Substitutions in a minibinder against an FeS cluster biogenesis domain-containing protein

The target is an FeS cluster biogenesis domain-containing protein from Bacillota.

Target sequence: MDIQVSKEAAKWYKNELDLEKNETYIRFFVRYGGFGGNIPGFSLGVSKDEPVEVHASKEVENITFYVEEKDAWYFEDNDLKIKFSRKKQEPEIAYEQRR

Starting binder sequence: SLLELAEKLLENVFTLSPEEKYSMLKEMAEAAKGSRFEDMLNSILENFYEIHIKQGIVSEEADKSLAAFLEYLIRKIKEAQ

Predicted complex (target, then binder):
């Protein structure tokens, strides 16, 4: 599994989560409920937790974006791609099937 | 078996109480231990408890979400057999 986060999206998350100087981790986690996720009945959440057992990670804008092993099942065989929507002024989440 | 539990919960998802659903999800999580479904079941069990038991939230949309998940899970179990 690979994670891609655009620089614009990374800056948005840093501001949105109000990260302090020593907070360099942003977790993508699976939560029950919601709409528009990869698997019916689940959606992707974002938090500033510290890692325990990392499945995949990427460093962008001095922040490590990561997914925990316990959430890996949610992504199946897909990569996670986070873009930034200039129309909505917010990140856009995509799940891209690996070939 | 995990499959039998999932099918039973799906069949009754709109009629069971939150406590009954939670009890069945606990049985499913126990049955999933050591399988590729363990993390998935533990995740839903934790989230279900927080939302529907601890906070007491109940809605038709939540029941639909659980039903959709159970249909997905049943399909994945059958694919693994």

All structures here are predicted by computer, and each outcome is calculated from the modelled interface rather than measured.

The N47F mutant is a better predicted binder than the starting design and becomes the template, the design on which further substitutions are made. With Asn47 in helix 3, the binder has no reliable placement on the target. Phe47 lies against target Arg31, Tyr32 and Phe42, suggesting that a longer side chain reaches a patch that can anchor the helix.

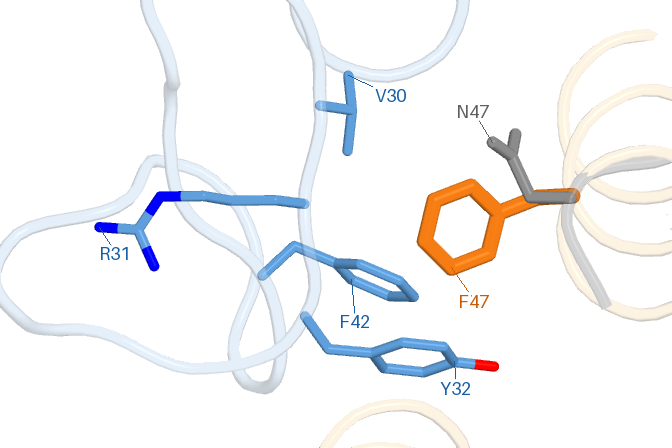
N47F beside target Val30, Arg31, Tyr32 and Phe42, with the old side chain gray, the new one orange and target residues blue. Here and below, any dashes link polar atoms that lie close in one sampled model; the text goes by what most predictions agree on, which may be fewer bonds.

Combining M40F with F69D makes predicted binding far weaker. In the template, Met40 in helix 3 grazes target Ile39 and Trp73, while Phe69 in helix 4 rests on target Ile39 and Phe42. The mutant cannot be placed with confidence. Burying a carboxylate on that nonpolar surface is a plausible cost, but neither substitution is tested alone.

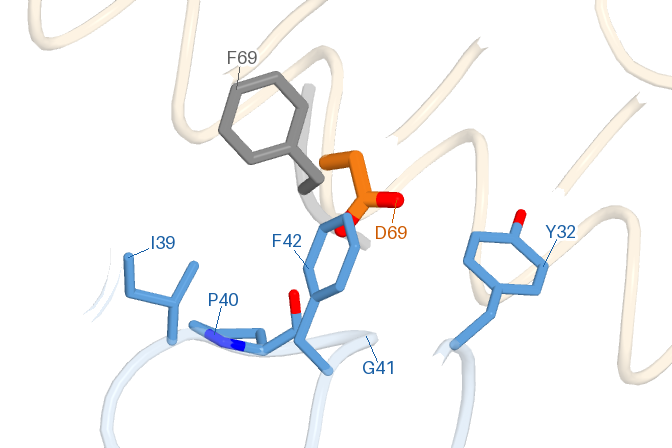
F69D with target Tyr32, Ile39, Pro40, Gly41 and Phe42.

The mutant carrying M40F and S65T ranks far lower than the template. Binder Ser65, in helix 4, fits against target Tyr32 and Gly41 and hydrogen-bonds to the backbone of Gly33 and Gly41. The mutant's binding mode is uncertain. Threonine's extra methyl group may crowd this site, though the bulkier Phe40 could also be responsible.

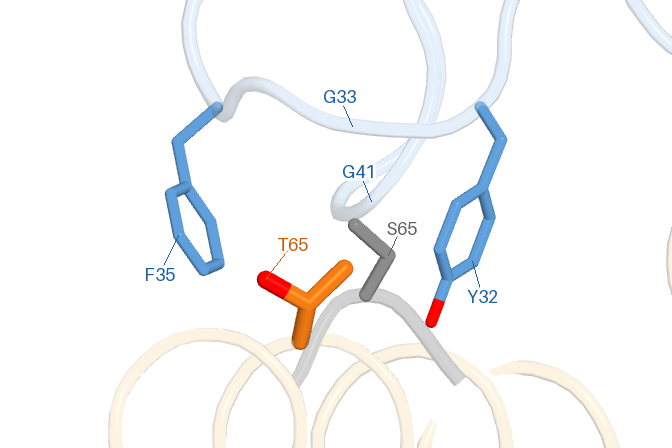
S65T among target Tyr32, Gly33, Phe35 and Gly41.

A62I together with S65G gives a poorer predicted binder. Template Ala62, in helix 4, only brushes target Tyr32, and the mutant yields no dependable complex. Glycine lacks serine's hydroxyl and tends to loosen helices, but its effect cannot be separated from that of Ile62.

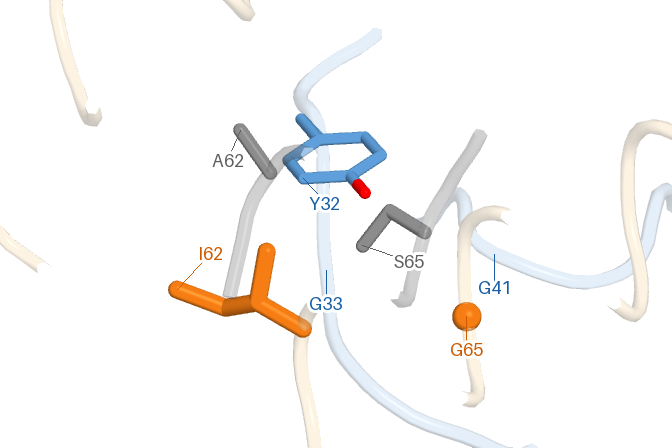
S65G and A62I near target Tyr32, Gly33 and Gly41.

With F69H alone, predicted binding is far weaker. Histidine keeps a ring where binder Phe69 meets target Ile39 and Phe42, yet the binder no longer docks convincingly. Imidazole is much more polar than phenyl, so this position appears to need a hydrophobic side chain.

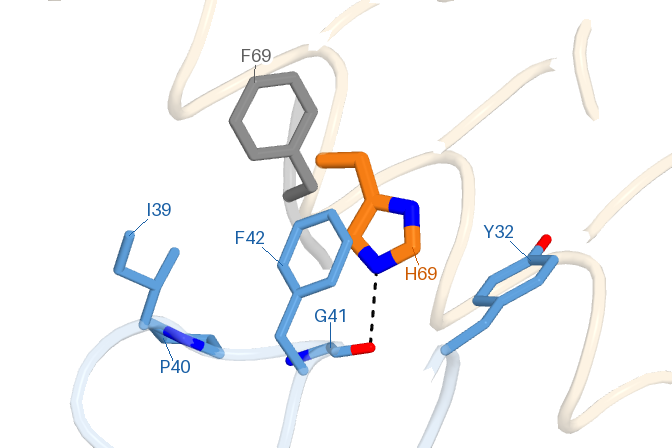
F69H with target Tyr32, Ile39, Pro40, Gly41 and Phe42.

F47Q ranks about level with the template, which keeps Phe47. Gln47 still touches target Arg31 and Tyr32, and trades the Phe42 contact for hydrogen bonds to the backbone of Val30 and Tyr32. The binder shifts: its Ile44 moves from target Trp73 to Tyr32, its Phe48 gains Tyr32 as His52 loses it, and its Asp39 reaches Trp73. The new interactions seem to offset those lost.

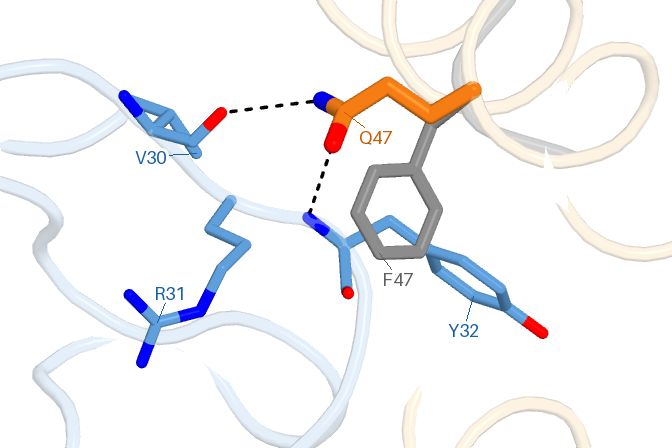
F47Q beside target Val30, Arg31 and Tyr32.

Y72F weakens predicted binding. Binder Tyr72, in helix 4, lies over target Ile39 and Pro40 and hydrogen-bonds to Glu76. Phenylalanine lacks only the hydroxyl, yet leaves the binder's position in doubt, which suggests that this hydrogen bond helps hold the helix in place.

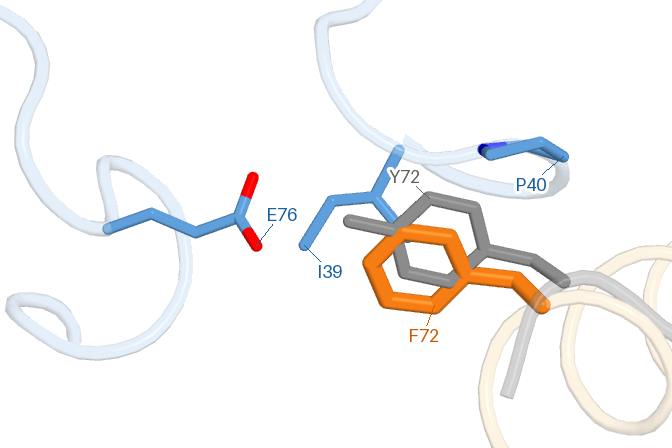
Y72F with target Ile39, Pro40 and Glu76.

The F47V mutant is a poorer predicted binder. It has no well-defined placement, probably because the short, branched valine cannot span target Arg31, Tyr32 and Phe42 as phenylalanine does, or compensate with hydrogen bonds as glutamine does.

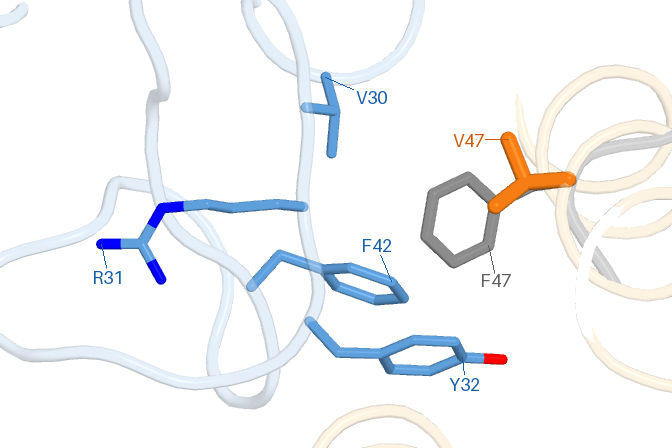
F47V beside target Val30, Arg31, Tyr32 and Phe42.

D39L ranks lower than the template. Binder Asp39, in helix 3, has no consistent partner, and Leu39 only skims target Glu69 and Trp73. Binder Lys76 gains a salt bridge to target Glu76, but Ile44 loses target Trp73 and Ser65 loses its packing with target Tyr32 and Gly41. These losses may outweigh the little that leucine buries.

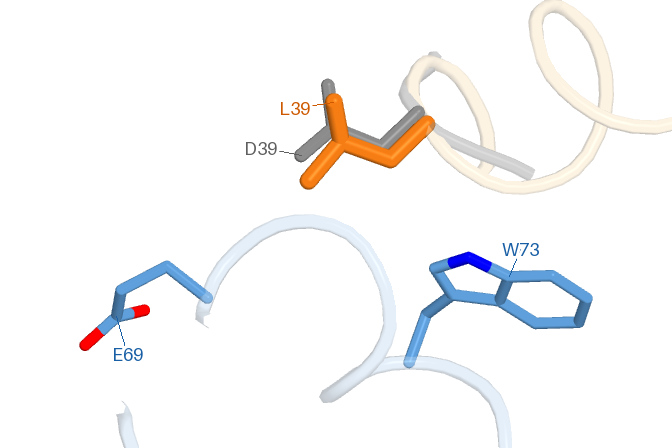
D39L near target Glu69 and Trp73.

Predicted binding is weaker with S65D, and no reliable complex emerges. Serine's hydroxyl can donate a hydrogen bond to the target backbone around Gly33 and Gly41. Aspartate is larger, charged and normally only an acceptor, so it probably fits this loop poorly.

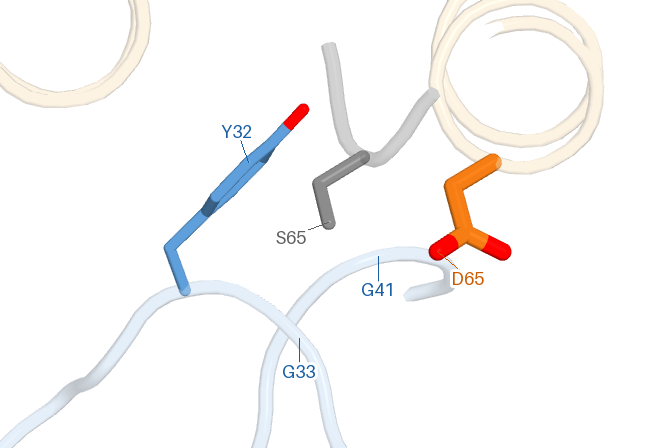
S65D among target Tyr32, Gly33 and Gly41.

S65L makes a poorer predicted binder. Leu65 cannot form serine's side-chain hydrogen bonds and makes only glancing contact with target Tyr32, Gly33 and Gly41. Binder Ile44 loses target Trp73 and binder His52 loses target Tyr32, although binder Lys76 pairs with target Glu76. Extra bulk seems to keep the helix from seating closely.

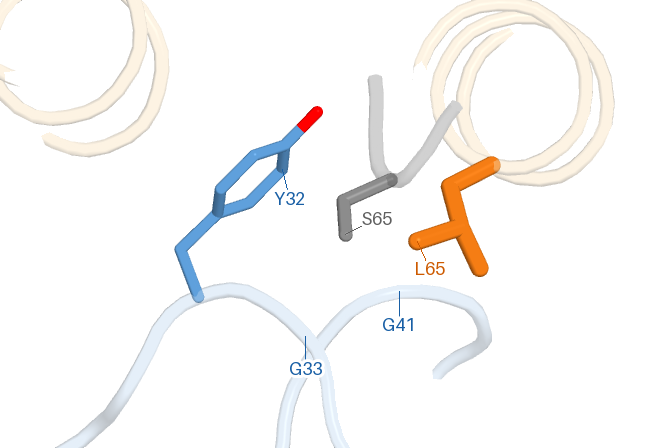
S65L among target Tyr32, Gly33 and Gly41.

The I44L mutant ranks higher and becomes the template, retaining N47F. Ile44 in helix 3 leans on target Trp73, whereas Leu44 joins Phe47 against target Tyr32 and Phe42. Binder Asp39 picks up Trp73, while Ser65 loses packing with target Tyr32 and Gly41, and Ala68 with target Pro40. Leucine matches isoleucine in size but branches farther from the backbone, a shape that may suit the aromatic patch better.

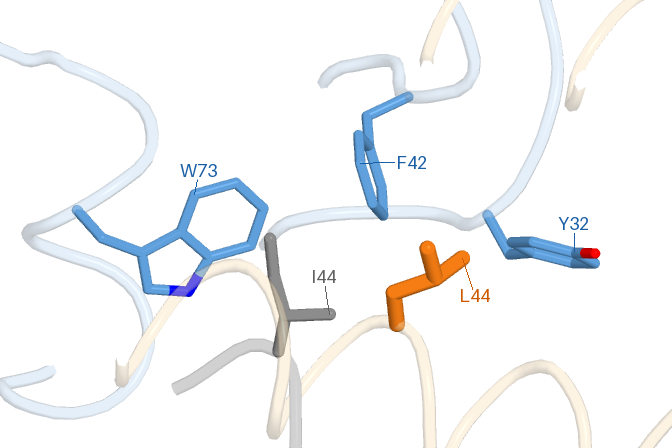
I44L with target Tyr32, Phe42 and Trp73.

Pairing S43Y with L44V gives a far poorer predicted binder. In the template, Ser43 sits against target Trp73 and Leu44 reaches target Tyr32 and Phe42, but the mutant's contacts are unresolved. Tyrosine may be too large, valine too short, or both.

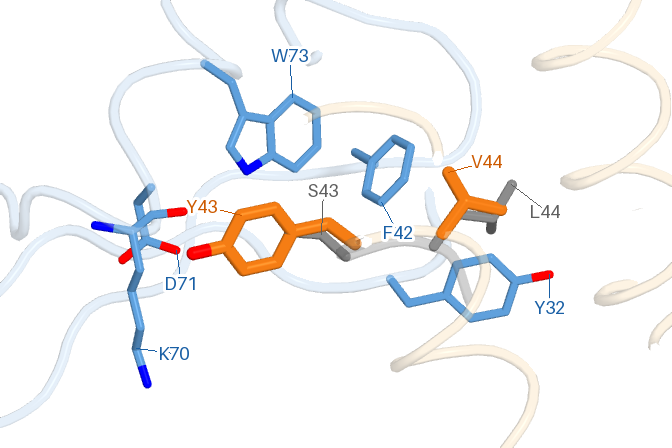
S43Y and L44V with target Tyr32, Phe42, Lys70, Asp71 and Trp73.

F47L with F69R ranks far lower. Template Phe47 covers target Val30, Tyr32 and Phe42, and Phe69 covers target Ile39 and Phe42. With both rings replaced, the binder finds no convincing position. A charge at position 69 would presumably be costly, in line with F69H, but Leu47 may contribute too.

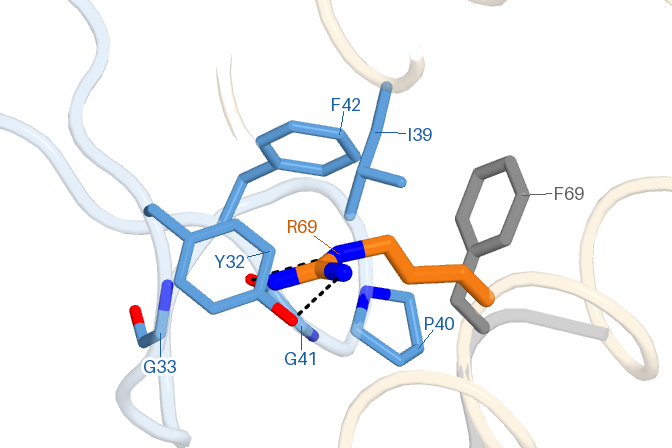
F69R with target Tyr32, Gly33, Ile39, Pro40, Gly41 and Phe42.

F47D leads to weaker predicted binding. Asp47 touches target Tyr32 and hydrogen-bonds to its backbone, but gives up Val30 and Phe42. Binder Ile51 and His52 also lose Tyr32, although the backbone of binder Ala62 gains a hydrogen bond to it. Being charged and shorter than glutamine, aspartate apparently cannot make up for the lost packing.

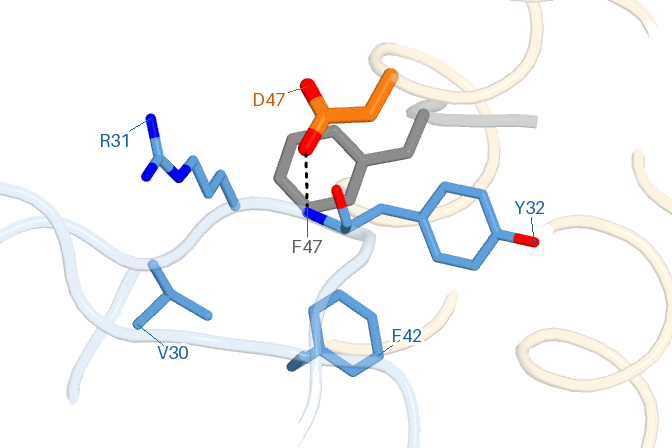
F47D beside target Val30, Arg31, Tyr32 and Phe42.

The mutant carrying A62L and F69I is a far better predicted binder and becomes the template. Where Ala62 has no lasting contact, Leu62 rests on target Tyr32 and hydrogen-bonds to it through the binder backbone. Ile69 keeps target Phe42 and exchanges Ile39 for Tyr32 and Gly41. Binder Met40 now reaches target Phe42, and binder Ser65 meets target Gly41 and bonds to the Gly34 backbone. Binder His52 releases target Tyr32, and binder Tyr72 releases target Pro40. Closer nonpolar packing around Tyr32 may explain the gain, but neither substitution can be credited alone.

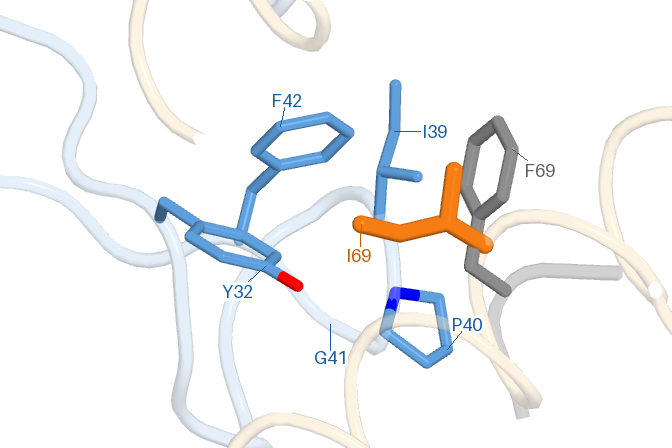
F69I with target Tyr32, Ile39, Pro40, Gly41 and Phe42.

The best design overall carries I44L, N47F, A62L and F69I. It ranks far higher than the start, and its interface is predicted with confidence.

Final binder sequence: SLLELAEKLLENVFTLSPEEKYSMLKEMAEAAKGSRFEDMLNSLLEFFYEIHIKQGIVSEELDKSLAAILEYLIRKIKEAQ

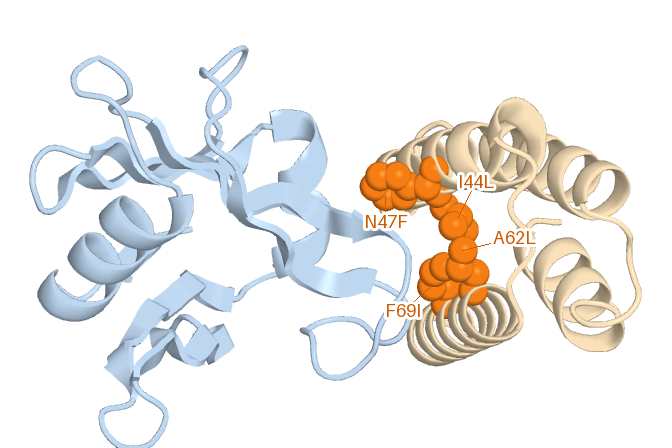
The whole final complex, with the target pale blue, the binder pale orange and side chains that differ from the start as orange spheres.

The predictions favor a binder whose helices 3 and 4 surround target Tyr32 and Phe42 with hydrophobic side chains. Binder Leu44, Phe47 and Ile69 touch both rings, while Ile51 and Leu62 add cover on Tyr32. Position 47 appears to need reach, supplied by phenylalanine or by a glutamine that bonds to the target backbone. Around this core, the models favor a small hydrogen-bonding serine at binder position 65 against the target's glycine-rich loop, and a tyrosine at 72 whose hydroxyl meets target Glu76. Binder Asp39, Met40 and Ser43 line target Trp73, and binder Ala68 fits against target Phe35 and Pro40.

The predictions argue against asparagine, valine or aspartate at binder position 47, polar or charged residues at 69, aspartate or leucine at 65, leucine at 39, and removal of the Tyr72 hydroxyl. M40F, S43Y, L44V, F47L, A62I, S65T and S65G appear only in lower-ranking pairs, so they warrant caution, although their individual effects are unknown.